Designing a minibinder for the bacterial UPF0102 protein CSB21_02265

The target is the UPF0102 protein CSB21_02265, with this sequence: MNFFNKGLKAERFASGFLKKKGYKILETNFSSKFGEIDIIAKESDILCFIEVKYRKNRDFGLPEEFVDLRKQKKIIKTALYYLFVKNQDNINIRFDIVAVEKDLKGNFKARLIRNGFEADIE

The starting binder is: QEKKDEEAEAIDEFFDAVIIFLLKLYFKVKKIYRKATDPEEKKKLEELLKILTDLLIIMIALDEIFEAARKIAQ

Predicted starting complex, target first:
């Protein structure tokens, strides 16, 4: 019926999953004119910009953690904007992916991909 | 002339490109600043960072003003 509801539940599940992994959630659904970031969190001293990938079907030829280049660029631009407006400097950053899917029983499962893509910020 | 959507899109893309360019430059200079050890070099880099910050603030503000002006005209 409404795929929006499944996506929202997947993001909520990803947040709980990350907390169990020791992440401290700072913000969810950060928006800018350049794009959106699903979850911004810290793991130790690393500021992580996290994309939640909800896999409804297995895209032929693509791994489940794949985030296309257009989406990567939007996330990177939004992260740059975040760092500037939050006056963040001298901090290590990383871009992570949480792949979420439902099993046959309808239960969410998640997999964390640290450093899922790199930014060409320098 | 009947649809100026292409011109509005081009203006938006121009502001986005300039802001992103300045953001990338700002953080690149910050990285150099953090690695610099010469006090005189660090002082020059601080001045450059201040200029980039001022430019970014101005560009973001202008972008917001143009977006608001378009909404009012619509």
């Amino acid at each position: 019926m409404n795929f929006f509801n499944k996506g929202l539940k997947a993001e909520r599940f990803a947040s709980g999953f990350l907390k169990k992994k020791g992440y401290k959630i700072l913000e969810t659904n950060f928006s800018s004119k350049f794009g959106e970031i699903d979850i911004i969190a810290k793991e130790s001293d690393i500021l992580c910009f996290i994309e939640v990938k909800y896999r409804k079907n297995r895209d032929f030829g693509l791994p489940e953690e794949f985030v296309d280049l257009r989406k990567q660029k939007k996330i990177i631009k939004t992260a740059l904007y975040y760092l500037f407006v939050k006056n963040q400097d001298n901090i290590n950053i990383r871009f992570d992916i949480v792949a979420v899917e439902k099993d046959l029983k309808g239960n969410f499962k998640a997999r964390l991909i640290r450093n899922g893509f790199e930014a060409d910020i320098e | 002339q009947e649809k100026k959507d292409e011109e509005a899109e081009a203006i938006d893309e121009f502001f986005d490109a300039v802001i992103i360019f300045l953001l990338k430059l700002y953080f690149k200079v910050k990285k150099i600043y953090r690695k610099a050890t010469d006090p005189e070099e660090k002082k020059k880099l601080e001045e450059l960072l201040k200029i980039l910050t001022d430019l970014l603030i101005i560009m973001i503000a202008l972008d917001e003003i143009f977006e608001a002006a378009r909404k009012i005209a619509q």

All structures and binding outcomes described here are computed predictions, and none comes from an experiment.

What happens when the binder's first helix takes L23T, Y26D and K28H together? The step is predicted to be strongly deleterious, so the starting design remains the baseline. Originally, binder L23 rests against target L80 and F84, binder Y26 also meets F84, and binder K28 hydrogen-bonds to the backbone of target E122. The variant cannot be placed reliably on the target. Putting polar groups against a hydrophobic patch is a plausible cause, though no single mutation can be blamed.

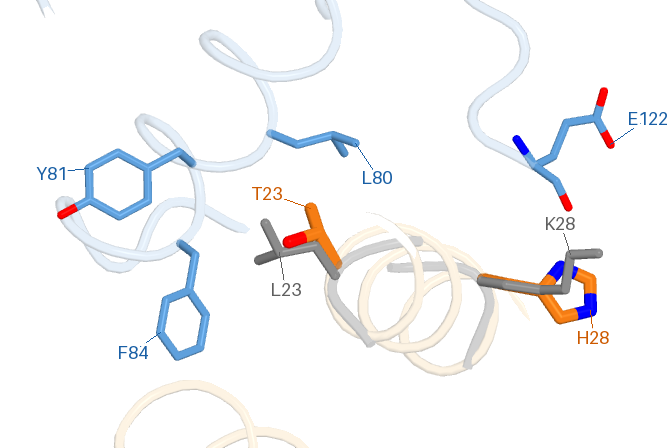
L23T and K28H, with the variant laid onto the earlier pose, showing old side chains in gray, new ones in orange, and target L80, Y81, F84 and E122 in blue. In every panel, a dashed line is a polar contact in that particular model; the description keeps to bonds found in a majority of the models.

How does L56R, on the second helix, fare? It too is predicted to be strongly deleterious and is dropped. The leucine lies against target F84, whereas the arginine variant has no dependable binding pose. A long, charged side chain probably suits this spot beside an aromatic ring poorly.

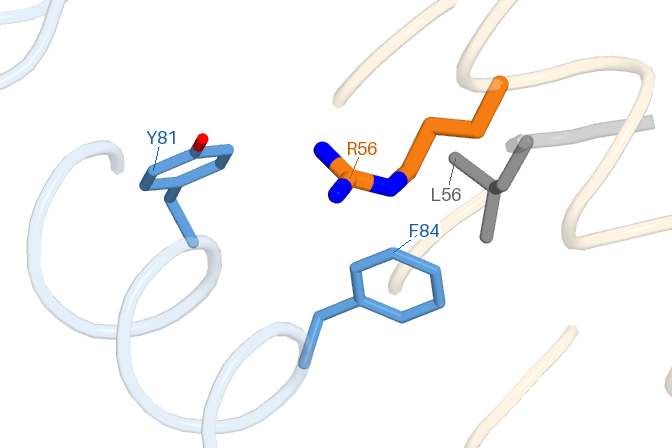
L56R beside target Y81 and F84.

What does F27L do in the first helix? The prediction is neutral, and the baseline stands. The phenylalanine reaches target L80, L83 and F84, while leucine keeps only L83. Elsewhere, binder L23 picks up target Y81 and binder R34 loses target N90. A smaller hydrophobic residue seems tolerable here, perhaps because nearby packing adjusts.

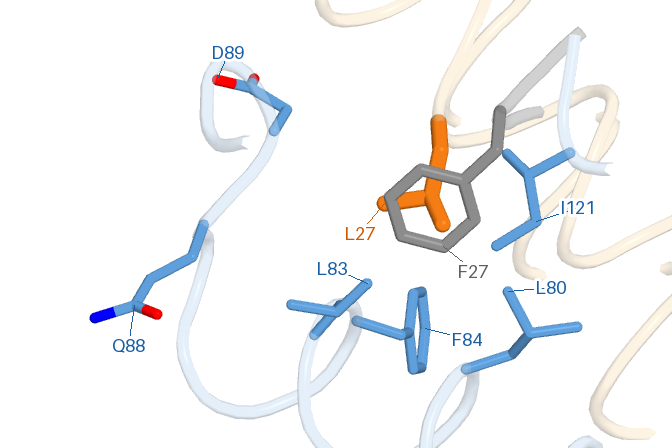
F27L with target L80, L83, F84, Q88, D89 and I121.

What comes of lengthening an acidic side chain in the first helix with D16E? This is predicted to be strongly beneficial and becomes the baseline. Both residues lie against target F34, but aspartate forms a salt bridge with target K33 and glutamate forms one with target K77. Binder R34 also gains a salt bridge to target D89. The extra methylene group likely lets the same negative charge reach a better placed lysine without giving up the aromatic contact.

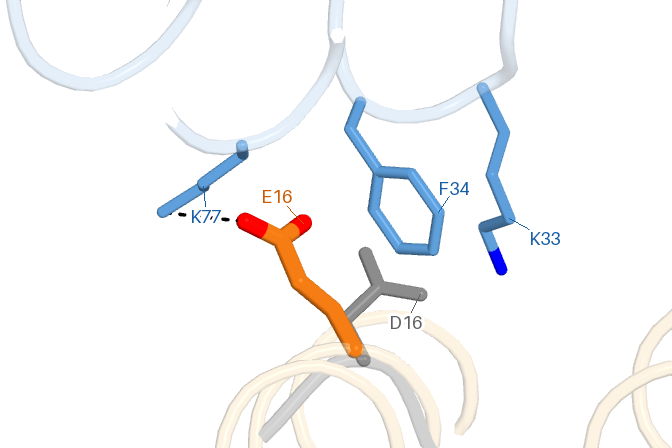
D16E with target K33, F34 and K77.

What if E16R, R34I and L56G are combined? The result is predicted to be strongly deleterious, and none is kept. The binder adopts a different pose, in which R16 leaves target F34 and K77 for Q72, K73 and I76, hydrogen-bonding to Q72. Binder I34 loses the arginine's contacts with target D89 and N90, and binder G56 only grazes target L80 where leucine covered F84. Both the charge reversal and the missing hydrophobic side chain could contribute, but this step cannot separate them.

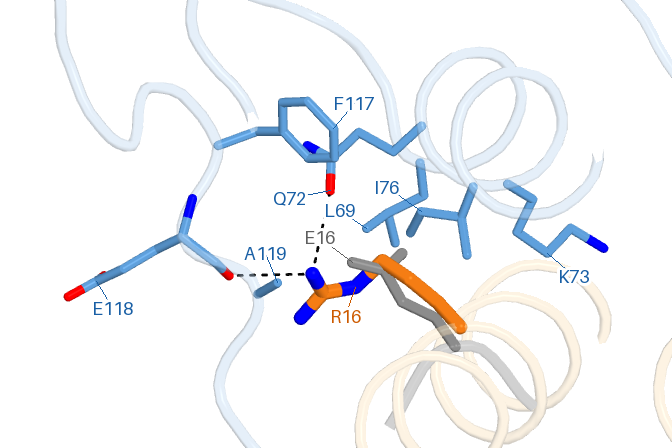
E16R, with the old binder laid onto the new pose, near target L69, Q72, K73, I76 and F117.

How do K24H, L56I and D63S work together? They are predicted to be beneficial, and all three join E16 in the baseline. Binder H24 keeps the lysine's contact with target L80, and binder I56 stays against target F84. On the second helix, S63 replaces a salt bridge to target K33 with a hydrogen bond, while binder K30 gains a hydrogen bond to target N87. The credit cannot be assigned to one mutation, although isoleucine preserves the hydrophobic bulk that arginine and glycine lacked.

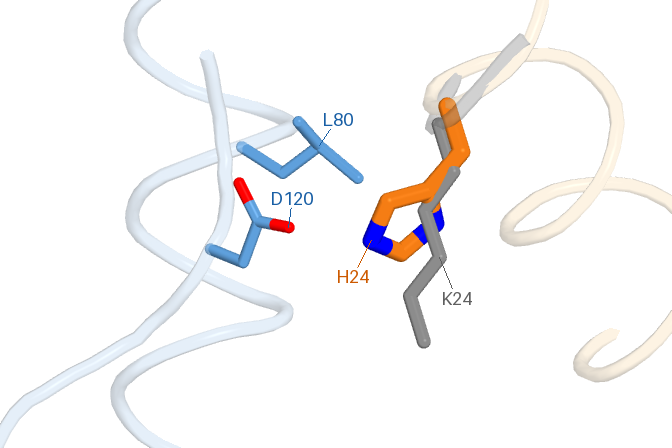
K24H beside target L80 and D120.

What about A8G, near the binder's N-terminus? It is predicted to be neutral and is not carried forward. Neither alanine nor glycine makes lasting contact with the target here, which may be why the swap matters little. Binder K31 settles against target E122 in the variant, with no evident benefit.

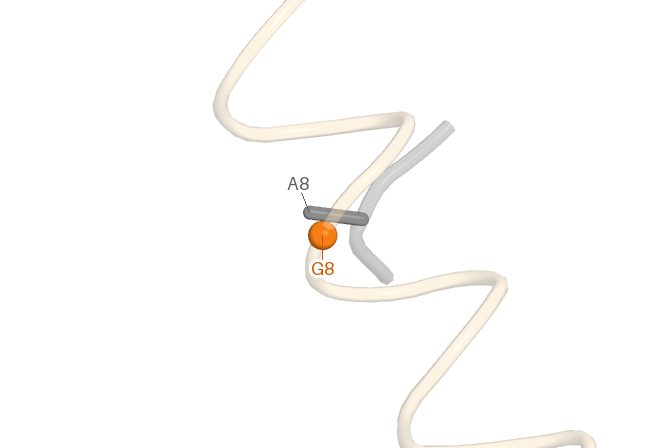
A8G, with no target residue near enough to draw.

What follows from F27I, K30W and I60L in one step? The combination is predicted to be deleterious, leaving the baseline in place. Binder I27 retains target L80 and L83 but trades F84 for I121, whose backbone gains a hydrogen bond from binder K31. Binder W30 leans on target Q88, giving up the lysine's hydrogen bond to N87 and salt bridge to D89. Binder position 60 only brushes target Y81 either way. Losing the lysine's polar contacts is a reasonable explanation, though the other mutations may share in it.

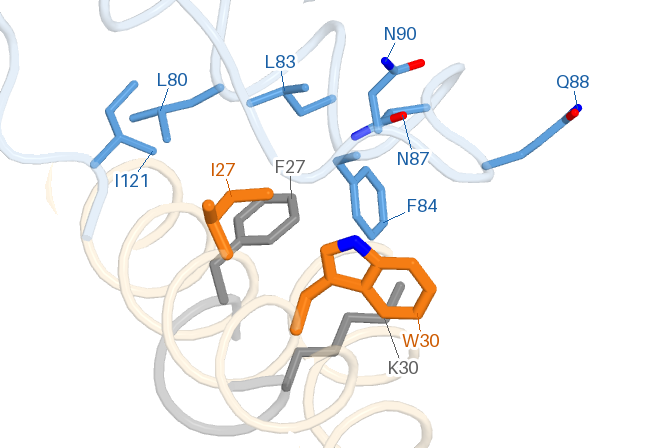
F27I and K30W among target L80, L83, F84, N87, Q88, N90 and I121.

How does the second helix respond to I57N? The mutation is predicted to be neutral, so isoleucine stays. It has no persistent target contact, and asparagine just skims target F84. The position seems peripheral enough to accept a polar group.

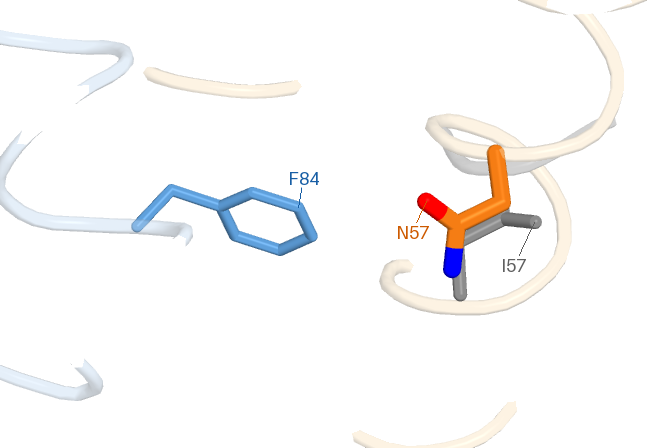
I57N near target F84.

What is the effect of reversing a charge with K30E? It is predicted to be deleterious and is set aside. The lysine hydrogen-bonds to target N87 and pairs with the negative charge of target D89. Glutamate still lies against D89, but loses both polar interactions and brings like charges together. As a lone mutation, it suggests that this target loop prefers a positive partner.

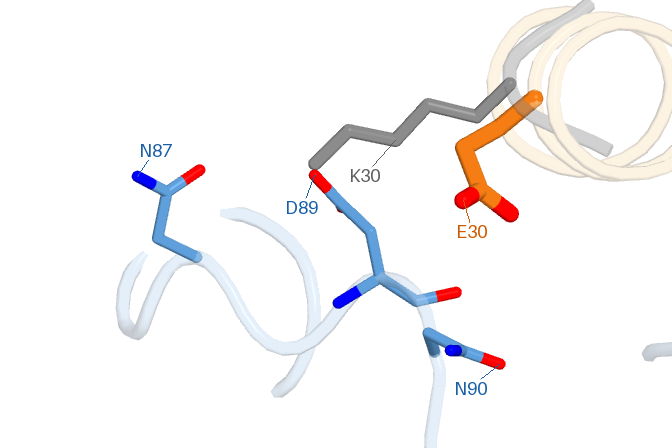
K30E with target N87, D89 and N90.

And K31R, one residue along the binder? The predicted effect is neutral, and the baseline keeps lysine. Both side chains make only glancing contact with target E122, so exchanging one positive group for another changes little at the interface.

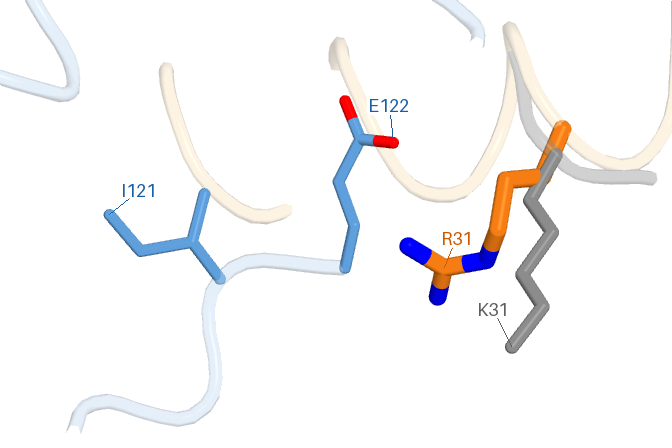
K31R near target I121 and E122.

What does a swap between isomers, I20L, do in the first helix? It is predicted to be deleterious, and isoleucine is retained. Both residues sit against target F34 and K77, and binder L23 even gains a contact with F34, so the contacts do not explain the result. Isoleucine's branching close to the backbone may simply fit this space better.

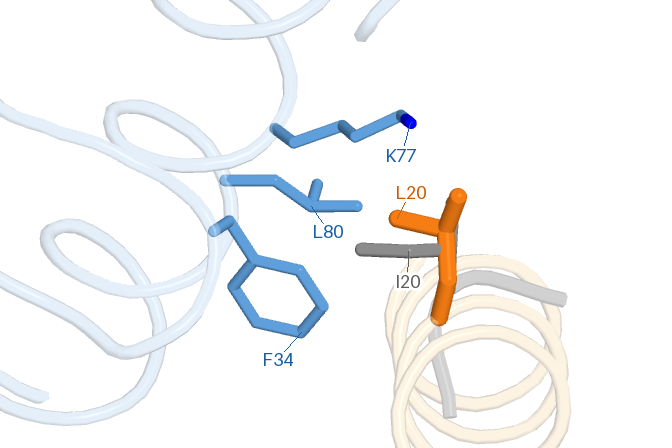
I20L with target F34, K77 and L80.

What happens when K3L and K35E accompany I57N? The set is predicted to be neutral and is not adopted. Binder positions 3 and 35, toward opposite ends of the first helix, hold no stable contact with the target before or after. Binder N57 again lies at the fringe of target F84, and binder I60 comes to rest on target Y81 without a clear gain.

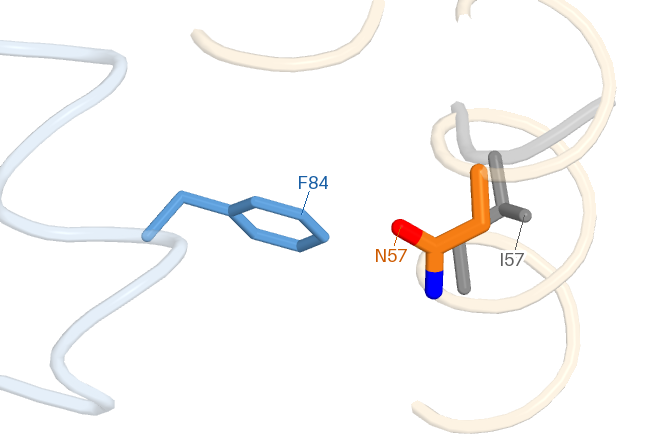
I57N beside target F84.

How does H24V compare with the baseline? It is predicted to be neutral, and histidine remains. The histidine lies against target L80, which the shorter valine scarcely reaches, while binder I60 gains contact with target Y81. Either the contact at binder position 24 contributes little, or the new packing makes up for it.

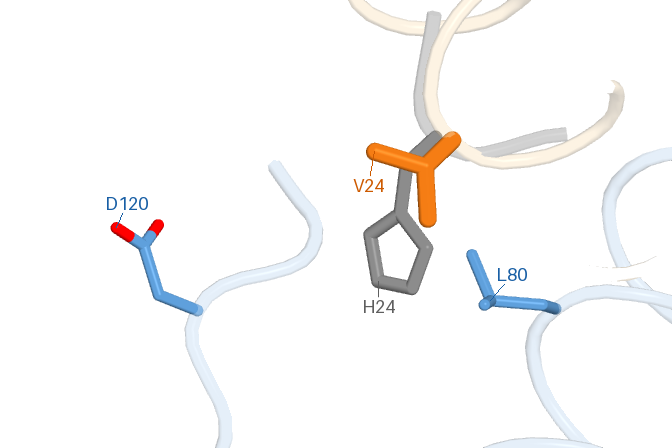
H24V with target L80 and D120.

What do I20V, K30S and S63N bring together? The step is predicted to be deleterious and is discarded. Binder V20 still meets target F34 and K77, and binder N63 preserves the hydrogen bond to target K33. Binder S30 hydrogen-bonds to target D89 but lacks the lysine's salt bridge and its link to target N87. The lost charge and the smaller side chain at position 20 are both plausible costs, in keeping with the single mutations at those sites.

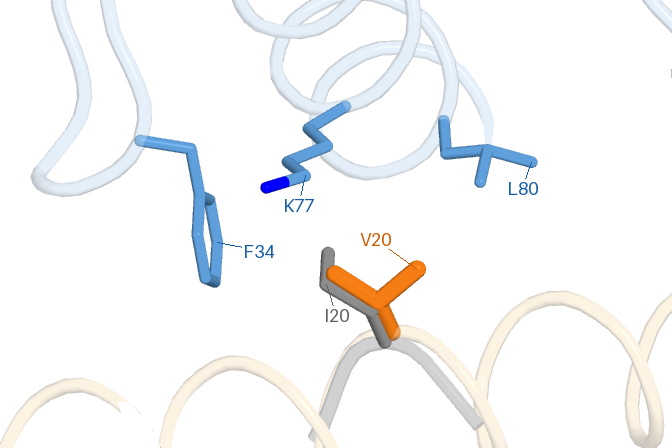
I20V with target F34, K77 and L80.

What results from E16Y, I20Q and K31N in the first helix? They are predicted to be strongly deleterious, and the baseline is unchanged. Binder Y16 lies against target K33 and F34 but has no salt bridge to K77. Binder Q20 keeps target F34 and K77 and adds a hydrogen bond to the K77 backbone, while binder N31 loses a faint contact with target E122. The pose shifts, bringing binder H24 against target I121 and breaking the bond between binder S63 and target K33. The new contacts apparently cannot offset losing an acid and a hydrophobic residue, though their separate effects are unknown.

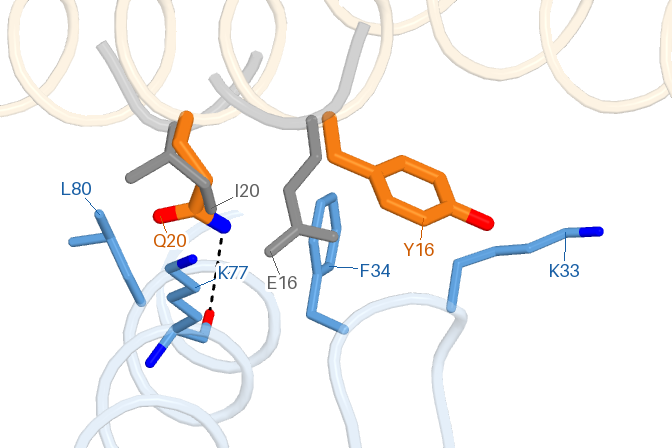
I20Q and E16Y with target K33, F34, K77 and L80.

The best design overall carries D16E, K24H, L56I and D63S, and is predicted to bind far better than the start, with a confidently modelled interface. Its sequence is: QEKKDEEAEAIDEFFEAVIIFLLHLYFKVKKIYRKATDPEEKKKLEELLKILTDLIIIMIALSEIFEAARKIAQ

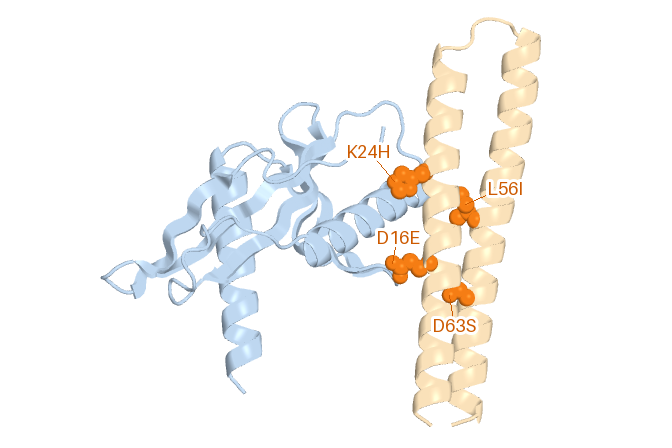
The whole final complex, with the target in pale blue, the binder in pale orange and side chains that differ from the start as orange spheres.

What does this target want from a binder? The predictions favor a largely hydrophobic face over the target helix bearing L80, L83 and F84, supplied by binder L23, H24, Y26, F27, T53 and I56. Leucine or isoleucine suits binder position 56, while position 27 tolerates leucine and position 24 valine. Binder I19 and I20 cover target F34, with isoleucine preferred over leucine at 20.

Around that face, the predictions favor complementary charges: glutamate at binder position 16 for target K77, and lysine at binder position 30 for target N87 and D89. In the final model, binder S63 and E67 also engage target K33, and binder R34 rests on target N90. The predictions disfavor arginine at binder position 56 and glutamate at 30. Less certainly, because these mutations came in groups, they argue against glycine at 56, polar replacements at 20, 23 and 26, and giving up the charge at 16 or 30.